Scientist: The starting design is an antibody Fv against a four-helix bundle protein from Xanthomonadaceae.

Target: MDLAAAVYSLAVELPREERYGLTSQLQRAAVSIPSNIAEGNARDSTRDYARFISIASGSVAELQTQLLLVHKLSLLSPAAVDPVMDTAERVSKMLHKLHRSLKQRLETGSLVPGPQSRS

Starting design: VH: EVQLVESGGGLVKPGGSLRLSCAASGFTISEDTMHWVRQAPGKGLEWVSSILQNEGRTYYADSVKGRFTISRDNSGNSLFLQMNSLRVEDTAVYYCAREAYVLYSGGYYYYFDNWGQGTLVTVSS VL: QSVLTQTPSASGTPGQRVTISCSGSRSNIGLYLVYWFQQFPGAAPQLLIYRNDKRPSGVPARFSGSKSDTSASLAISGLRSEDEAHYYCAAWDATVFGYVFGGGTKVTVL

Modelled complex:
Amino acid sequence: MDLAAAVYSLAVELPREERYGLTSQLQRAAVSIPSNIAEGNARDSTRDYARFISIASGSVAELQTQLLLVHKLSLLSPAAVDPVMDTAERVSKMLHKLHRSLKQRLETGSLVPGPQSRS
Amino acid sequence: EVQLVESGGGLVKPGGSLRLSCAASGFTISEDTMHWVRQAPGKGLEWVSSILQNEGRTYYADSVKGRFTISRDNSGNSLFLQMNSLRVEDTAVYYCAREAYVLYSGGYYYYFDNWGQGTLVTVSS
Amino acid sequence: QSVLTQTPSASGTPGQRVTISCSGSRSNIGLYLVYWFQQFPGAAPQLLIYRNDKRPSGVPARFSGSKSDTSASLAISGLRSEDEAHYYCAAWDATVFGYVFGGGTKVTVL
Repeated sequence: MDLAAAVYSLAVELPREERYGLTSQLQRAAVSIPSNIAEGNARDSTRDYARFISIASGSVAELQTQLLLVHKLSLLSPAAVDPVMDTAERVSKMLHKLHRSLKQRLETGSLVPGPQSRS
Repeated sequence: EVQLVESGGGLVKPGGSLRLSCAASGFTISEDTMHWVRQAPGKGLEWVSSILQNEGRTYYADSVKGRFTISRDNSGNSLFLQMNSLRVEDTAVYYCAREAYVLYSGGYYYYFDNWGQGTLVTVSS
Repeated sequence: QSVLTQTPSASGTPGQRVTISCSGSRSNIGLYLVYWFQQFPGAAPQLLIYRNDKRPSGVPARFSGSKSDTSASLAISGLRSEDEAHYYCAAWDATVFGYVFGGGTKVTVL
């Protein structure tokens, strides 16, 4: 949520002629991240949760690429971009740790055949 | 091996003009955001102006707007500050500084990595 | 009159921890990342901290930065005589559309 709000605040500073291009893509990527995290968290399956986390990670990478374009095109100052990029990197690291943890649970669960309580 | 060397400082009367230069070596000056920061004798640092990479936007402190102009000459790999209508309160050491763009695995960041040694501007009657 | 407010001085004996505060507002430290610069007498400033709490290569681990709400802090643990210098905080400001600096803190090693 904090990342999405930061991206929307940054997008307001972009030139109006970018409104339907880069601005729209930034905003779409930013919203996709928390949406996929929330959808995955609501699922009953660790496998489904891991899939939504992987999708969210892809959306962070897309956002980071679009922020690189903002830099390369000199659309905003480094000072305006850097806080959003810093937050995106922190979210990316969090998602990678979570995905690794979920993947480990899937591997552990498949290695332990035997009597189990009703799942 | 990145170096920034300021020049063009000196003594000037109020209302006069000076042009400061900052010669860059070890990088292409157009690829990074560049700044002018000044320090009055015995005082703290004050940001003056910025020019974004790739001939981007320019920014100015309110105290210098309309009087100072930041620019860049890519062929000479140099940054400039044209200072007009100088006032006594513009007396300071003027530094140029680079805000580098650093790409690394998993991301990138910006940080001020190099400053020049400064050039003194004295505005006095 | 700096936009960011720093105490003018701080002191400690070798080995002590010294903390420098930097007070700003929502338009600067509240929105943007904090830099810290170290300046020795007669020399240009040098970057000490970027992105609130990150050290460039070559800056000792005894320097640490933090940020909370609209304030930032620089701590020097294990104070040494070579740490005697002026320290400046800086951040971008959305109202100024530019960088703002603190007034500086002179750290004295007793």

How does it sit?

Colleague: Structures and binding outcomes here are all computed, not measured. Numbering runs sequentially along the heavy chain (HC), light chain (LC) and target. HC CDR-H2 meets the target around H71 to S77, while CDR-H3 tyrosines lie against helical residues including L68, H71, P78 and M85. The LC covers target A79 and P83, and LC R51 forms salt bridges with D82, D86 and E89.

Scientist: With that as the template, what does LC L33→I in CDR-L1 do?

Colleague: It comes out behind in the prediction. Leucine rests against target D82 and P83, but the isoleucine variant cannot be placed reliably. Branching nearer the backbone may suit that surface poorly.

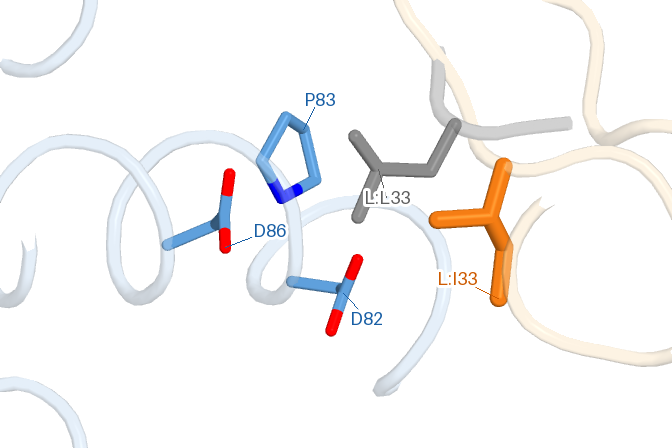
LC L33→I beside target D82, P83 and D86, with old side chains gray, new ones orange and target residues blue. Each close-up shows one of several predicted models, with close polar atoms joined by dashes; the text goes by what most predictions agree on, which may be fewer bonds.

Scientist: What about HC Y110→L, LC Y35→H and LC R51→E together?

Colleague: They are predicted to diminish binding sharply, and no dependable pose emerges. HC Y110 hydrogen-bonds to target H71 and lies against P78, V81 and D82, whereas LC Y35 only grazes D82. Reversing the charge of LC R51 beside acidic residues is a likely culprit, though it isn't isolated.

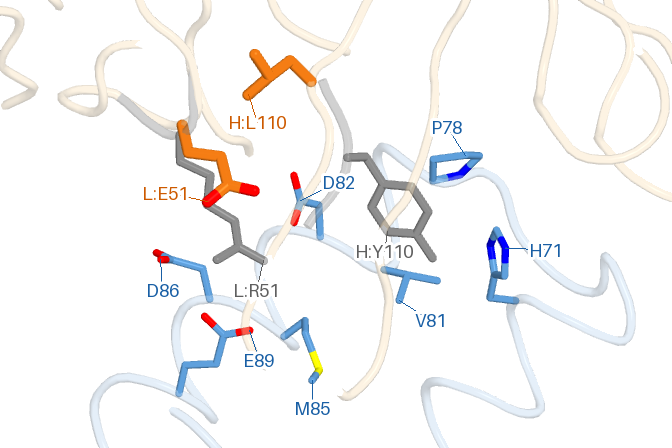
HC Y110→L and LC R51→E, overlaid on the template's pose, near target H71, D82, D86 and E89.

Scientist: And HC Y110→L with LC W92→I?

Colleague: That variant comes out behind in the prediction, its placement uncertain. LC W92, in CDR-L3, covers target S77 and A79. Both mutations trade broad rings for smaller aliphatic groups, probably covering less surface, and leucine cannot hydrogen-bond to H71.

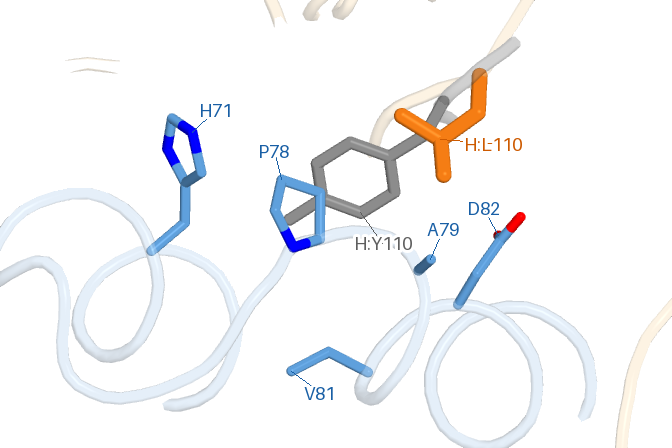
HC Y110→L near target H71, P78, V81 and D82.

Scientist: How does LC L33→F fare?

Colleague: It is predicted to boost binding and becomes the template. Phenylalanine keeps target D82 and P83 and reaches D86, so a flat ring seems to fit this helix face better than leucine or isoleucine. Elsewhere, HC R57 and Y59 gain hydrogen bonds to the target backbone, while HC Y104 loses its bond to E89.

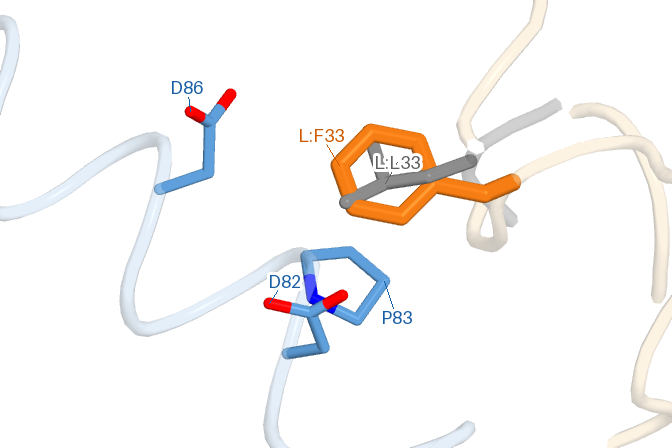
LC L33→F beside target D82, P83 and D86.

Scientist: What happens with HC R57→G and LC R51→S?

Colleague: Far behind in the prediction, with no trustworthy pose. HC R57, in CDR-H2, hydrogen-bonds to the backbone of target E13, S74 and L75. LC R51, in CDR-L2, pairs with D82 and D86. Neither replacement has arginine's reach or charge, so either could be responsible.

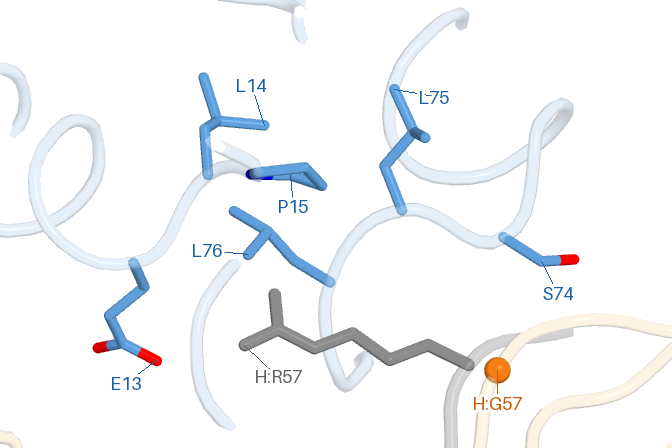
HC R57→G, overlaid on the template's pose, near target E13, S74 and L75.

Scientist: Take HC G106→Y, HC Y110→K and LC Y32→N.

Colleague: Predicted binding diminishes greatly, and the pose is unresolved. In the template, HC G106 just brushes target E89, HC Y110 engages H71, P78 and D82, and LC Y32 hydrogen-bonds to E13 while lying over A80 and P83. Losing those rings may cost packing, or the new tyrosine may strain CDR-H3.

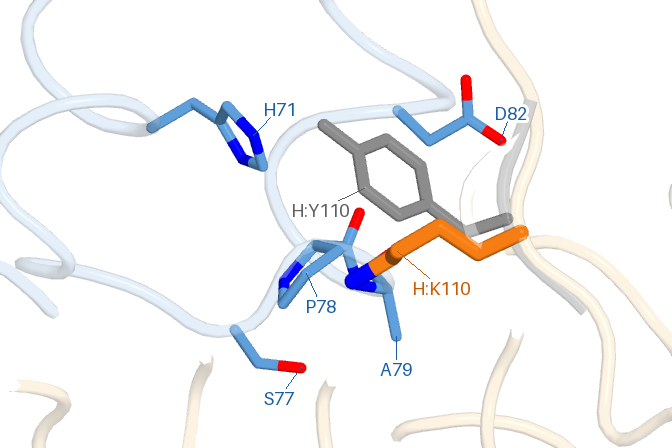
HC Y110→K, overlaid on the template's pose, near target H71, P78 and D82.

Scientist: How about HC R57→H with HC G107→P?

Colleague: The pair comes out behind in the prediction. Histidine keeps the backbone-to-backbone bond with target S74 but loses the bonds to E13 and L75, presumably being too short. Neither residue at HC 107 touches the target steadily, but proline may reshape CDR-H3: HC Y108 stops packing against L68, and HC Y110 against H71.

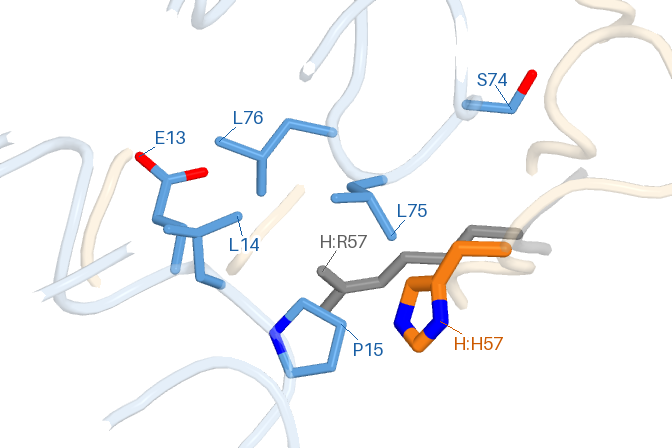
HC R57→H near target E13, S74 and L75.

Scientist: And HC Y101→L with LC Y99→I?

Colleague: They are predicted to diminish binding heavily, leaving no credible placement. HC Y101 leans on target H71, and LC Y99 on A79. Smaller, branched side chains may fail to fill the space these rings occupy.

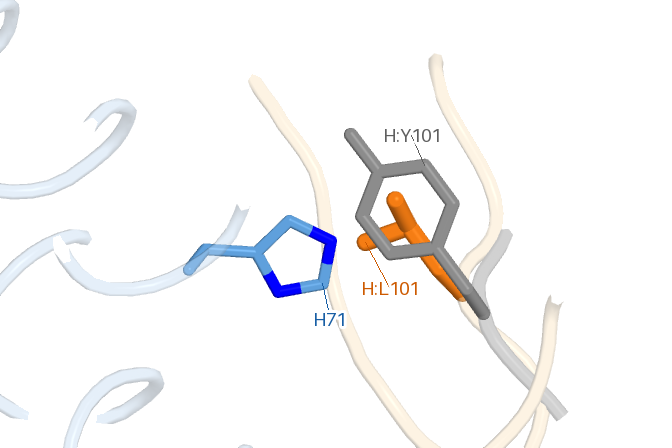
HC Y101→L beside target H71.

Scientist: What do HC G107→S and LC Y32→K do?

Colleague: They come out ahead in the prediction, and both enter the template. Serine hydrogen-bonds to target E89, where glycine made no lasting contact. Lysine replaces tyrosine's hydrogen bond to E13 with a salt bridge, bonds to the A80 backbone and still lies over A80 and P83. Its long chain and positive tip seem well matched here, though serine may share the credit.

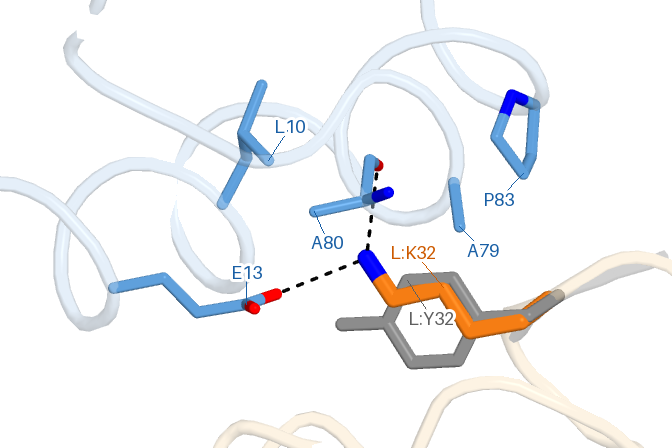
LC Y32→K near target E13, A80 and P83.

Scientist: What about HC A100→P, HC Y108→E and LC Y99→W?

Colleague: Together they are predicted to boost binding, so all are carried forward. Tryptophan keeps tyrosine's contact with target A79. HC 100 has no steady contact before or after, and HC 108 gives up L68. CDR-H3 appears to rearrange: Y104 now packs against target L68 and M85, Y111 bonds to the P78 backbone, and Y110 no longer packs against H71, P78 or D82. Proline might favor that shape, but no mutation is isolated.

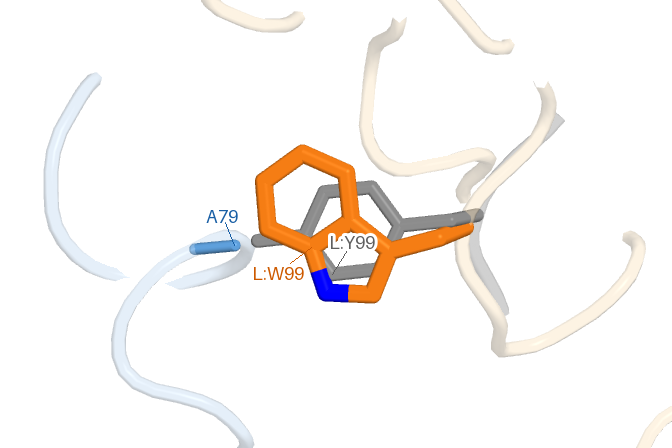
LC Y99→W beside target A79.

Scientist: And HC V102→P, LC K32→L and LC F97→R?

Colleague: That variant falls far behind in the prediction. Leucine retains only target P83, losing the E13 salt bridge and the A80 contacts. Arginine lies against E13, as phenylalanine did, without restoring the bridge. HC 102 stays off the target, yet HC Y104 loses M85 and HC Y111 its bond to D82, so proline may also disturb the loop.

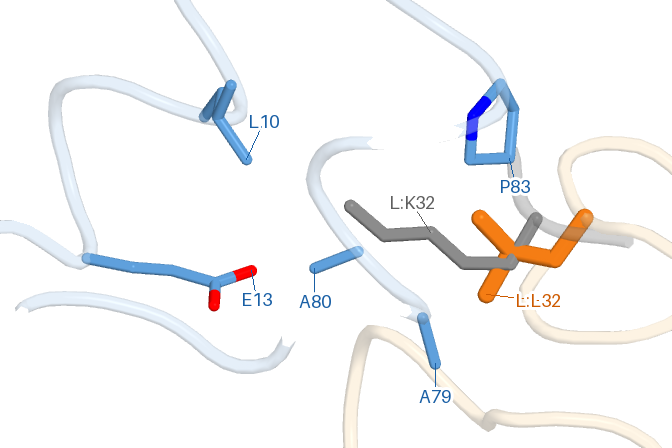
LC K32→L near target E13, A80 and P83.

Scientist: How do HC Q53→H and HC G56→N fare?

Colleague: They are predicted to diminish binding. Histidine still bonds to target S74 but lacks glutamine's bond to the H71 backbone. Asparagine only skims L73 and S74, adding little over glycine. Neighboring HC R57 loses its bonds to E13, S74 and L75, suggesting that CDR-H2 shifts.

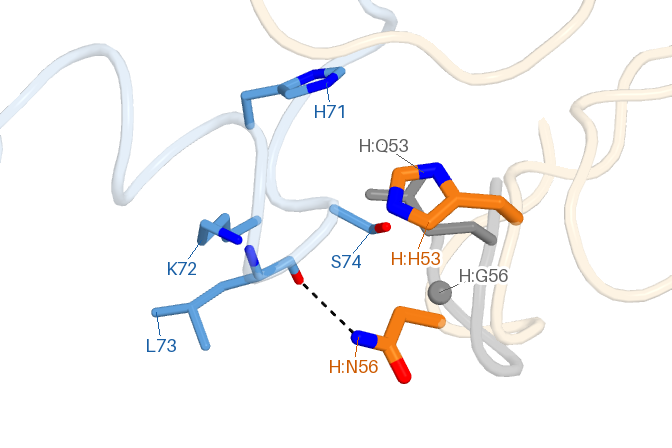
HC Q53→H and G56→N near target H71, L73 and S74.

Scientist: What of LC L31→E with LC F33→Y?

Colleague: It comes out behind in the prediction. Glutamate hydrogen-bonds to target S9, which leucine hardly touched. Tyrosine bonds to D86 and keeps P83, but no longer packs against D82 or D86. LC K32 also loses P83. The new bonds may not repay the lost packing, and glutamate adds negative charge near an acidic surface.

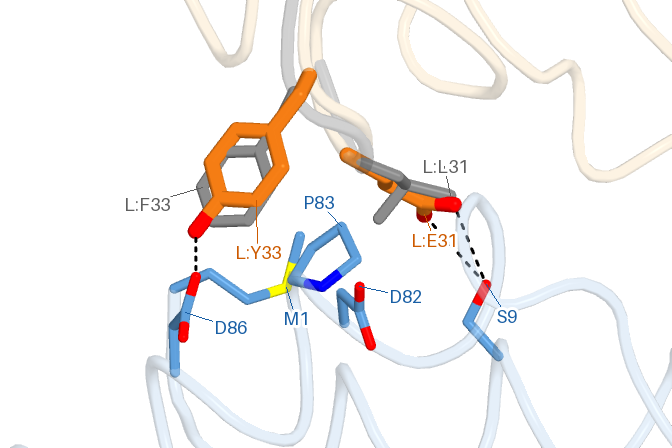
LC L31→E and F33→Y near target S9, D82, P83 and D86.

Scientist: And LC L31→I with LC D53→N?

Colleague: Predicted binding is essentially level, and the template stays. Isoleucine, like leucine, only brushes target P83, and neither residue at LC 53 makes steady contact. Mild changes at the rim seem tolerated.

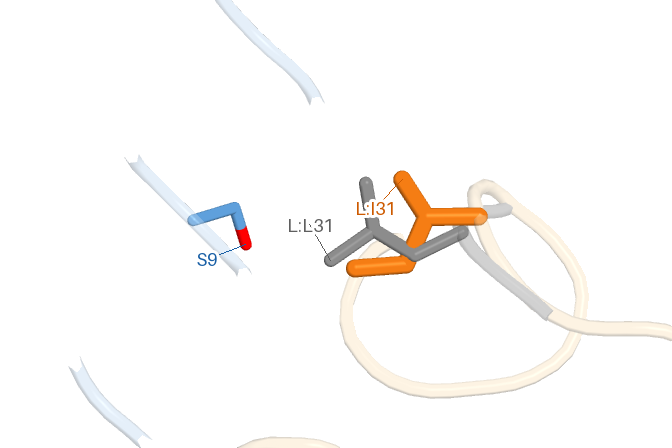
LC L31→I near target S9.

Scientist: What about HC Y59→L with LC W92→N?

Colleague: The prediction puts it behind the template. Leucine loses tyrosine's packing and backbone hydrogen bond at target S77. Asparagine keeps A79 and A80 but gives up S77 and the bond to E13. HC E99 gains contact with A79, apparently too little to compensate.

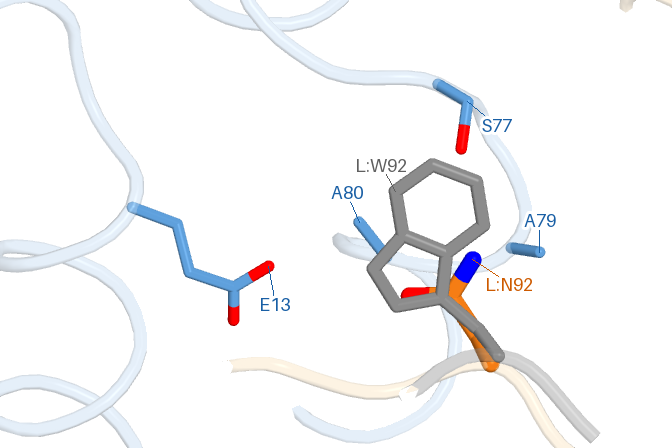
LC W92→N near target E13, S77, A79 and A80.

Scientist: Which design is best overall?

Colleague: The template carrying HC A100→P, G107→S and Y108→E with LC Y32→K, L33→F and Y99→W. It comes out far ahead of the start in the prediction, with moderate confidence in its modeled interface.

Final design: VH: EVQLVESGGGLVKPGGSLRLSCAASGFTISEDTMHWVRQAPGKGLEWVSSILQNEGRTYYADSVKGRFTISRDNSGNSLFLQMNSLRVEDTAVYYCAREPYVLYSGSEYYYFDNWGQGTLVTVSS VL: QSVLTQTPSASGTPGQRVTISCSGSRSNIGLKFVYWFQQFPGAAPQLLIYRNDKRPSGVPARFSGSKSDTSASLAISGLRSEDEAHYYCAAWDATVFGWVFGGGTKVTVL

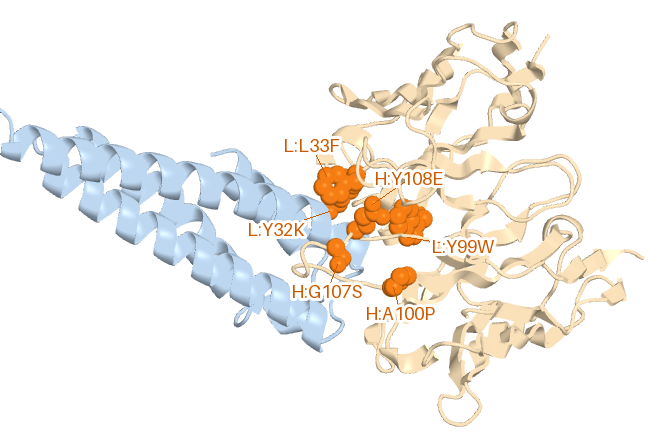
The whole final complex, with the target pale blue, the binder pale orange and side chains changed from the start as orange spheres.

Scientist: So what does this target want?

Colleague: The predictions favor positive side chains facing its acids: LC K32 at E13, and LC R51 at D82 and D86. They favor aromatic rings along the helices and connecting loop: LC F33 over P83, LC W92 and W99 at A79, and HC Y59 at S77, Y101 at H71, Y104 at L68 and M85, and Y111 at P78. Long polar side chains at HC Q53 and R57 reach the target's backbone.

Most of this evidence comes from combined mutations, but the predictions argue against removing those positive charges, shrinking the contacting rings to small aliphatic or polar groups, or trading close packing for extra hydrogen bonds.